# Editing a nanobody against a bacterial OB-fold protein

The target was a tRNA/helicase-type OB-fold nucleic acid binding protein from Pseudomonadota: MKKMLLGVALAGLLGLSGCDYLPFGFTPVKEIMTSPAQFEGKEVRVKGKVKDIVKVPLVDLKLYVLDDGSGEVTVVAGESLPAVNETVTVKGVVESMAIMGGESIGLRIKEKKRF

The starting binder was this nanobody: QVQLQESGGGLVQAGGSLRLSCAASGSTIDVYLTTWYRQAPGKQREWVATMTSDGGLYYASSVEGRFTLSRDNAKNTVYLQMNSLKPEDTAVYYCNLIQGNRFYWGQGTQVTVSS

This is the structural model for those sequences.
């Protein structure tokens, strides 16, 4: 029981991937959203479930909401949108007060890569 | 917290008109990207029209020339004027607002166009 609980906790921290250690792999969305100035311009890695998508074709706007259990953040997709309810890992840059398609959408992650 | 209420749906004969409203409630909000989507039974959600915060208007080719967006900033309300309605326009219409880092959806309003 003790080993299994510790293993689950460590596997939860390390088991987000064998290559993605929690201290080095994933940033909690809550930390990004509560400290935007610290994260502005920083590359982060976030893992979560896609809760919603928005596509506006003529302004080339592709957004999705990613929920990692600690909070929700909007991601500007690259070439494609993920499916709603899909779990994804996103590497991207935190940006604030962005203008896209003539709109300011506030704090977001600009996706570089999705796994 | 922003809440959205769609209204103005109903039953109309082909060639008729309806005006849909998307009213936001909450504090005054300076920036919206407002999009209408529609979903017919058994079909995927379809983009209809978008108004950007700077007043840009974009329409799907299937509705261009028949549907018109407008906004009343004092009422925090966006309107979709639907003219020359066709049976193919029958769907649940959803309003979507982007404000800050969140998506807001209404519950939808049914539009039924009889032949």
């Amino acid at each position: 029981m003790k080993k299994m609980l510790l293993g689950v906790a460590l596997a939860g921290l390390l088991g987000l991937s064998g290559c993605d250690y929690l201290p080095f792999g994933f940033t909690p969305v809550k930390e990004i959203m509560t400290s935007p100035a610290q994260f502005e311009g920083k590359e982060v890695r976030v893992k979560g479930k896609v809760k919603d998508i928005v596509k506006v074709p003529l302004v080339d706007l592709k957004l999705y909401v990613l929920d990692d259990g600690s909070g929700e953040v909007t991601v500007v997709a690259g070439e494609s949108l993920p499916a709603v309810n899909e779990t994804v890992t996103v590497k991207g840059v935190v940006e604030s007060m962005a203008i896209m398609g003539g709109e300011s959408i506030g704090l977001r992650i600009k996706e570089k890569k999705r796994f | 917290q922003v809440q959205l209420q769609e209204s103005g749906g109903g039953l109309v004969q082909a060639g008729g008109s309806l005006r849909l409203s998307c009213a936001a409630s909450g504090s005054t909000i300076d920036v919206y990207l407002t999009t209408w989507y529609r979903q017919a039974p058994g079909k995927q959600r379809e983009w209809v029209a978008t108004m950007t915060s700077d007043g840009g208007l974009y329409y799907a080719s299937s509705v261009e020339g028949r549907f018109t967006l407008s906004r009343d900033n004092a009422k925090n309300t966006v309107y979709l004027q639907m003219n020359s309605l066709k049976p193919e326009d029958t769907a649940v219409y959803y309003c979507n607002l982007i404000q800050g880092n969140r998506f807001y959806w209404g519950q939808g309003t049914q539009v039924t166009v009889s032949s």

The site centred on the target's strand D52–V56, the loop P57–V59 and the strand residues L61 and L63–V65, with T74, M97 and I105–R108 nearby. Numbering is sequential along each chain, so it differs from standard antibody schemes. All structures and outcomes were computed, with each edit judged by how a model rated the interface, and nothing was measured. Each design was compared with the parent sequence, the best one up to that point.

## Design 1

T35->K replaced a CDR1 threonine that grazed the target's V56. Predicted affinity decreased, and the parent sequence stayed. The model could not place the variant reliably, perhaps because a long, charged lysine suited this nonpolar spot poorly.

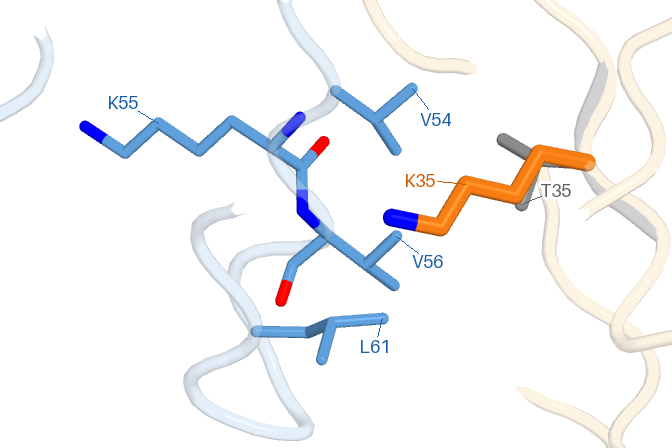
T35->K near target V54, K55, V56 and L61, with the old side chain gray, the new one orange and the target's residues blue. Each close-up shows one of several predicted models, with close polar atoms joined by dashes; the description keeps to bonds found in a majority of the models.

## Design 2

G100->A added a methyl group in CDR3, where glycine had brushed target I105. The modelled interface improved, making this the parent sequence. Alanine made only light contact with target M97, so the gain may have come from restraining a flexible loop.

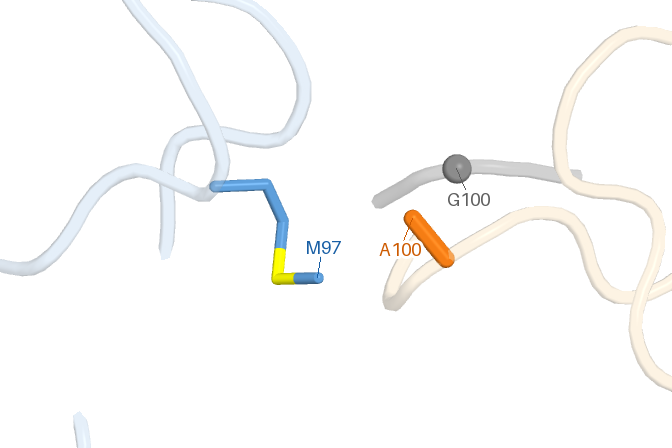
G100->A beside target M97.

## Design 3

L33->Y changed a CDR1 leucine resting against target V56. The prediction was essentially level, and the edit was left behind. Tyrosine reached target V59 and L61 instead, while binder W105 picked up target V54. One hydrophobic contact apparently substituted for another.

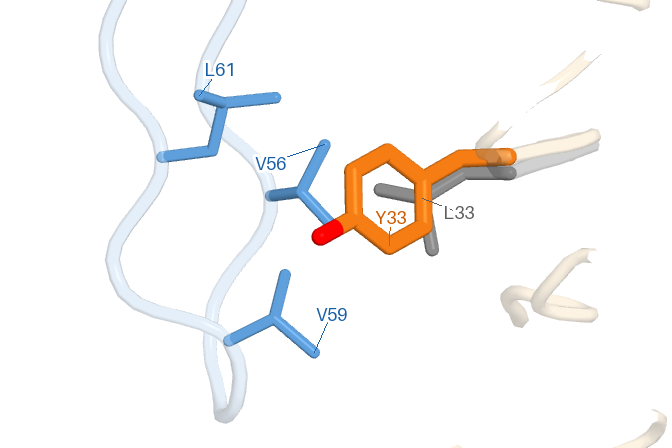
L33->Y with target V56, V59 and L61.

## Design 4

F103->N altered a CDR3 phenylalanine nestled among target D52, I53, V54, L63, Y64 and V65. Predicted affinity decreased sharply, so the parent sequence was retained. No dependable binding mode emerged. A small polar amide probably could not replace the ring's broad coverage of this largely hydrophobic patch.

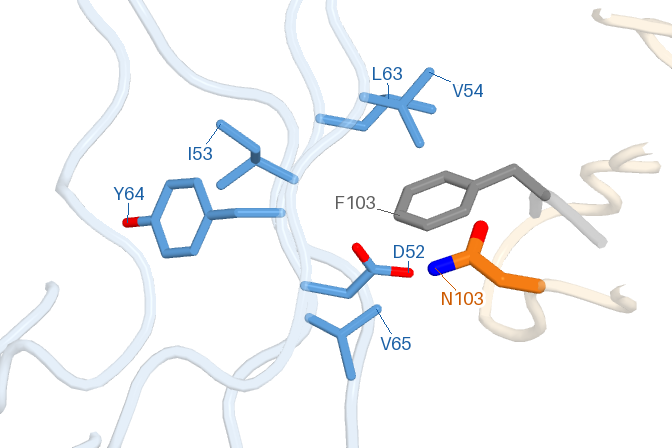
F103->N with target D52–V54 and L63–V65.

## Design 5

This design combined Y58->L, N96->V and N101->D. In CDR2, Y58 had leaned on target L58. In CDR3, N96 had skimmed target V54, and N101 had skimmed T74 and R108.

The modelled interface held steady, and none of the edits was kept. The new leucine and valine preserved the old contacts. D101 formed a backbone hydrogen bond to target T74 and met G106, and binder W105 gained target V54. These additions brought no net benefit, though opposing effects could have cancelled.

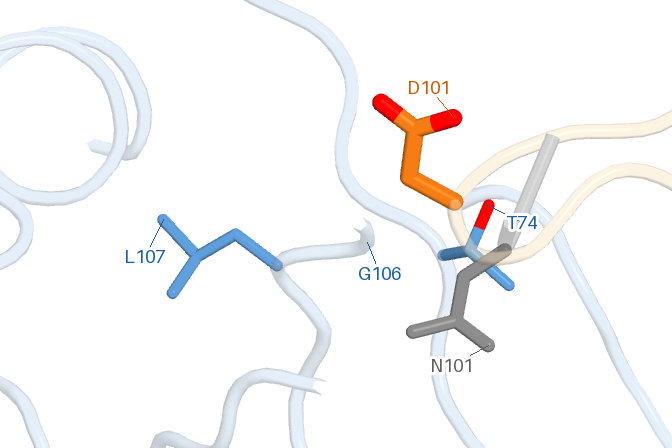
N101->D near target T74, G106 and L107.

## Design 6

Y58->F removed the hydroxyl from the tyrosine lying against target L58. The design came out behind in the prediction and was dropped. Phenylalanine still reached target L58 and added V59, so the contacts did not explain the loss.

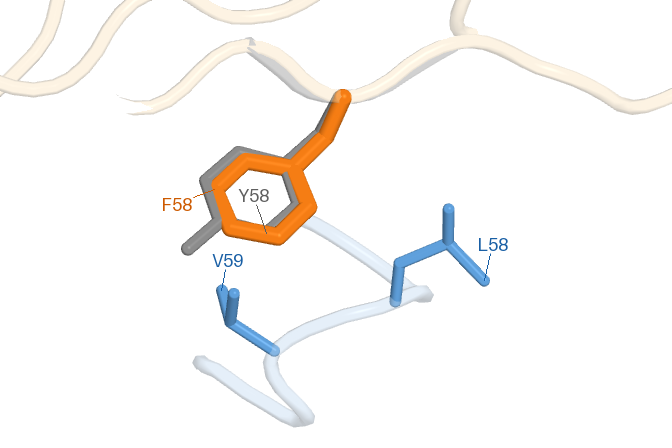
Y58->F beside target L58 and V59.

## Design 7

Y58->E put an acid in place of the same ring next to target L58. The modelled interface deteriorated badly, leaving the parent sequence unchanged. The complex had no trustworthy arrangement, plausibly because a charge was costly against the target's hydrophobic loop.

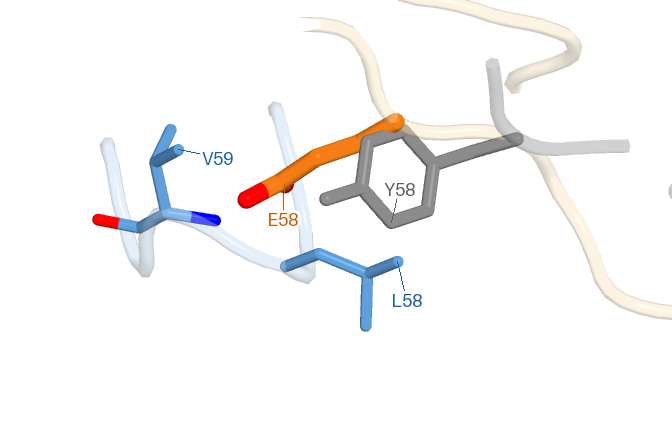
Y58->E beside target L58 and V59.

## Design 8

T50->V, I98->L and N101->D were made together. T50 in CDR2 had sat against target V56, I98 in CDR3 against V54 and L63, and N101 loosely by T74 and R108.

Predicted affinity decreased, and the set was discarded. V50 kept its contact, while D101 hydrogen-bonded through its backbone to target T74 and met L107. However, L98 reached only L63, and binder F103 lost that residue. Poorer hydrophobic packing was a plausible cause, but no edit was isolated.

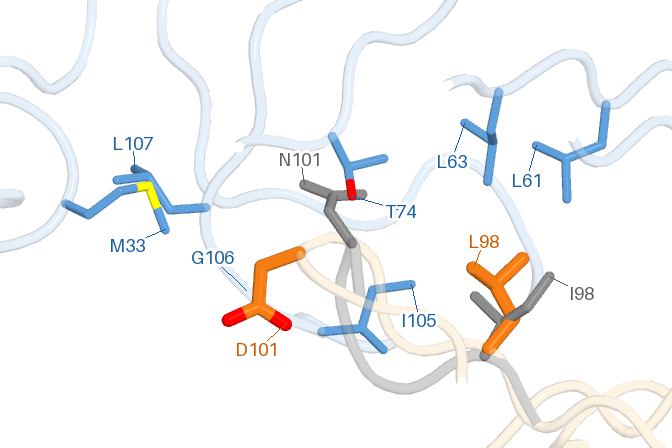
N101->D and I98->L with target residues including L61, L63, T74 and L107.

## Design 9

T35->I and F103->L changed the threonine at the edge of target V56 and the ring covering D52–V54 and L63–V65. This pair came out far behind in the prediction and was not adopted. The model found no convincing placement. Leucine may have lacked the ring's flat surface, or isoleucine may have crowded position 35.

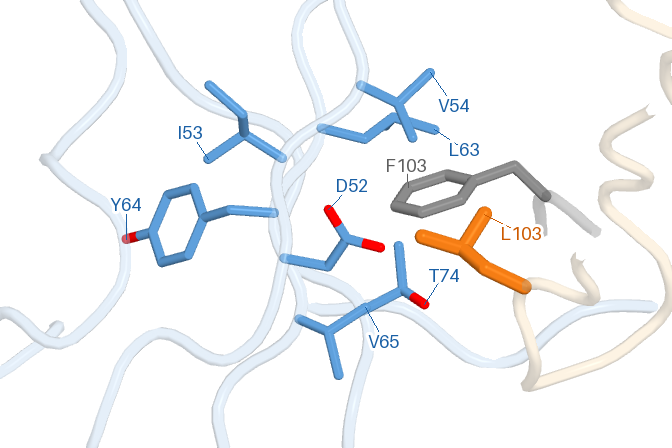
F103->L with target D52–V54, L63–V65 and T74.

## Design 10

N101->S shortened the asparagine in loose contact with target T74 and R108. Predicted affinity increased, and this became the parent sequence. Serine made a backbone hydrogen bond to T74 and settled against G106 and R108. The aspartate variants had made that bond too, so a closer fit from the smaller side chain seemed the likelier explanation.

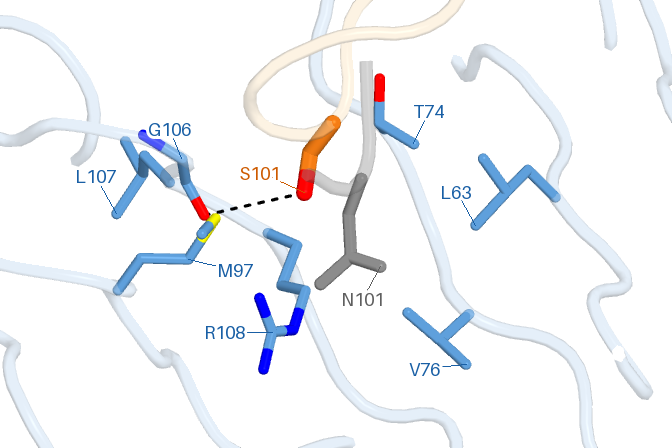
N101->S among target residues including T74, G106, L107 and R108.

## Design 11

The edits were D54->E, G56->T and S101->A. The binder's D54 and G56, both in CDR2, had no lasting target contact. S101 had bonded to T74 and rested on G106 and R108.

The modelled interface improved, and all three edits were carried forward. Alanine kept serine's contacts and added packing against T74, suggesting that the hydroxyl was dispensable. Binder L33 gained target V56, and I98 gained V54 and L61. E54 and T56 stayed clear of the target, but indirect contributions could not be excluded.

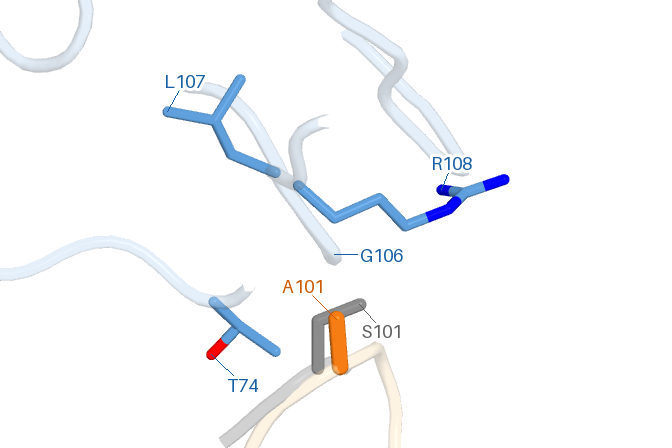
S101->A with target T74 and G106–R108.

## Design 12

L33->I, S53->T and Y58->G came next. L33 had contacted target V56, S53 in CDR2 had no regular partner, and Y58 had covered target L58 and V59.

Predicted affinity was about unchanged, so the parent sequence stood. Neither I33 nor T53 engaged the target consistently, and G58 only grazed L58. Binder T50 took up target L58 as W47 lost it, and A101 lost G106. The ring at 58 was apparently expendable in this combination.

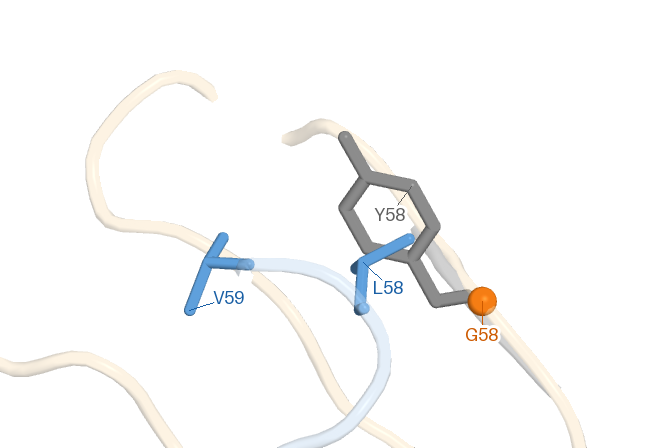
Y58->G beside target L58 and V59.

## Design 13

T28->I and L33->I both fell in CDR1, where T28 had no persistent target contact and L33 lay against V56. The design came out far ahead in the prediction and became the parent sequence.

I28 remained off the interface, and I33 just reached target L61. Binder Y37 gained target V54, I98 traded V54 for L63, F103 gained Y64, and A101 lost its packing on T74. A reshaped CDR1 may have reseated the binder, though these shifts hardly explained so large a gain. Neither edit was tested alone.

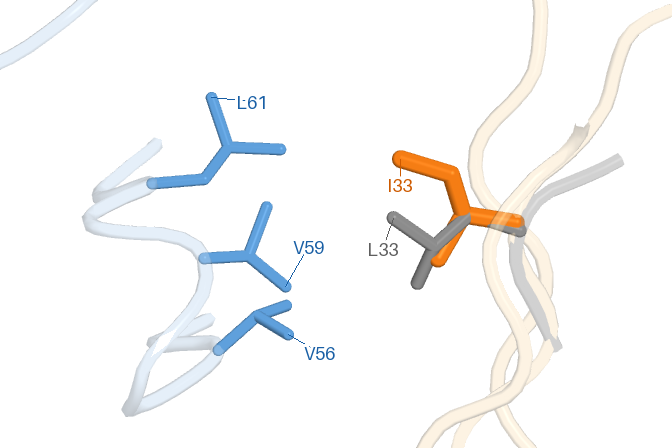
L33->I with target V56, V59 and L61.

## Design 14

I29->T, T35->L and N96->Q changed residues that lightly touched target I105, V56 and V54, respectively. Predicted affinity decreased steeply, and the parent sequence was kept. The binder's position became uncertain. Larger side chains at 35 and 96 might have crowded the target strand, though the CDR1 change at 29 could also have mattered.

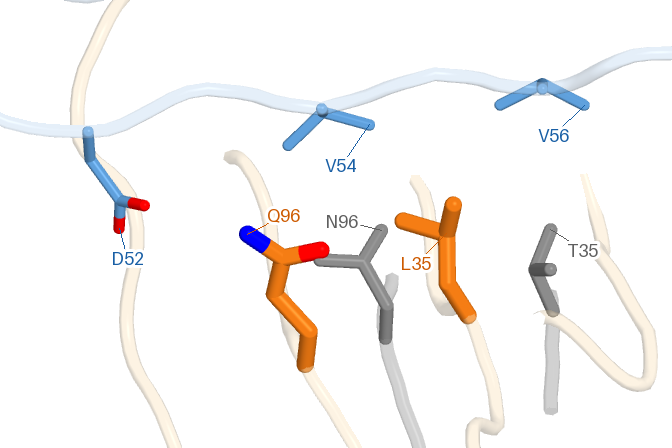
T35->L and N96->Q near target D52, V54 and V56.

## Design 15

N96->F and R102->I replaced CDR3 residues in glancing contact with target V54 and T74, respectively. The modelled interface deteriorated severely, and both edits were dropped. No reliable complex was predicted. Valine at 96 had been tolerated in design 5, so phenylalanine may have been too bulky, but losing the arginine was an equally open explanation.

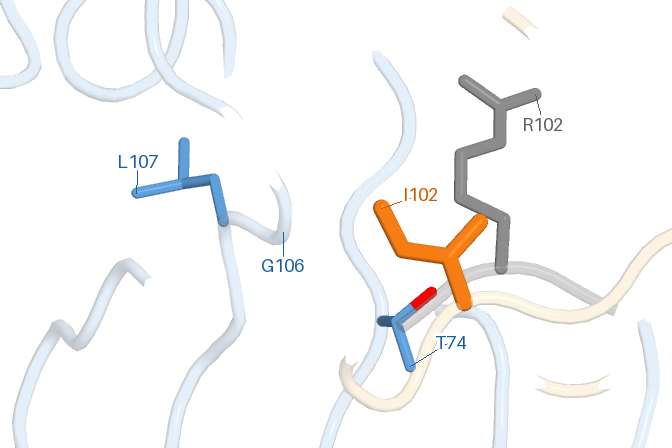
R102->I near target T74, G106 and L107.

## Design 16

T35->S, T50->S and F103->Q changed the two threonines beside target V56 and the ring over D52–V54 and L63–V65. The design came out far behind in the prediction and was set aside.

The serines made only faint contacts, Q103 had no stable partner, and the binder shifted. Its D30 met target I105 and its Y32 met L61 and L63. Meanwhile, Y37 lost V54 and its hydrogen bond to K55, and W47 lost P57. Removing the ring probably contributed, given design 4.

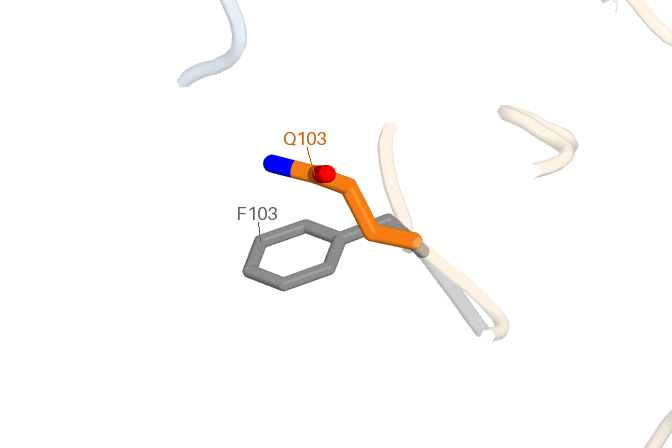
F103->Q, with no target residue close enough to be drawn.

## What this target wants from a binder

Design 13 was the best overall, with a confidently modelled interface and a large predicted gain over the start. It carried T28->I, L33->I, D54->E, G56->T, G100->A and N101->A.

Its sequence was: QVQLQESGGGLVQAGGSLRLSCAASGSIIDVYITTWYRQAPGKQREWVATMTSEGTLYYASSVEGRFTLSRDNAKNTVYLQMNSLKPEDTAVYYCNLIQAARFYWGQGTQVTVSS

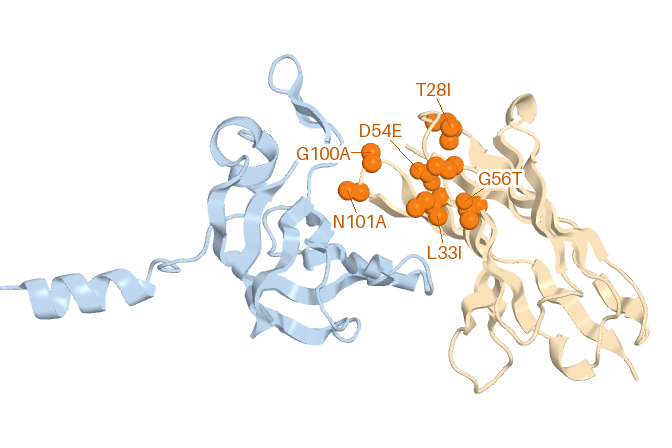
The final complex, with the target pale blue, the binder pale orange and side chains that differ from the start as orange spheres.

The predictions favored broad hydrophobic coverage, with the binder's F103 ring over target D52–V54 and L63–V65, and I98 against L61 and L63. Framework aromatics, never edited, completed the surface. Y37 and W105 both met target V54 and hydrogen-bonded to the K55 backbone and to D52, respectively, while W47 lay on P57 and L58. In CDR2, T50 met target V56, and Y58 covered L58 and V59.

Small residues were favored at the CDR3 tip: alanine at 100, and serine or alanine at 101, whose backbone bonded to target T74. The isoleucines at 28 and 33 were supported as a pair.

The predictions argued against a polar replacement for F103, lysine at 35, and glutamate or phenylalanine at 58. Leucine at 103 and larger residues at 35 or 96 also fared poorly, though the other evidence there came from combined edits.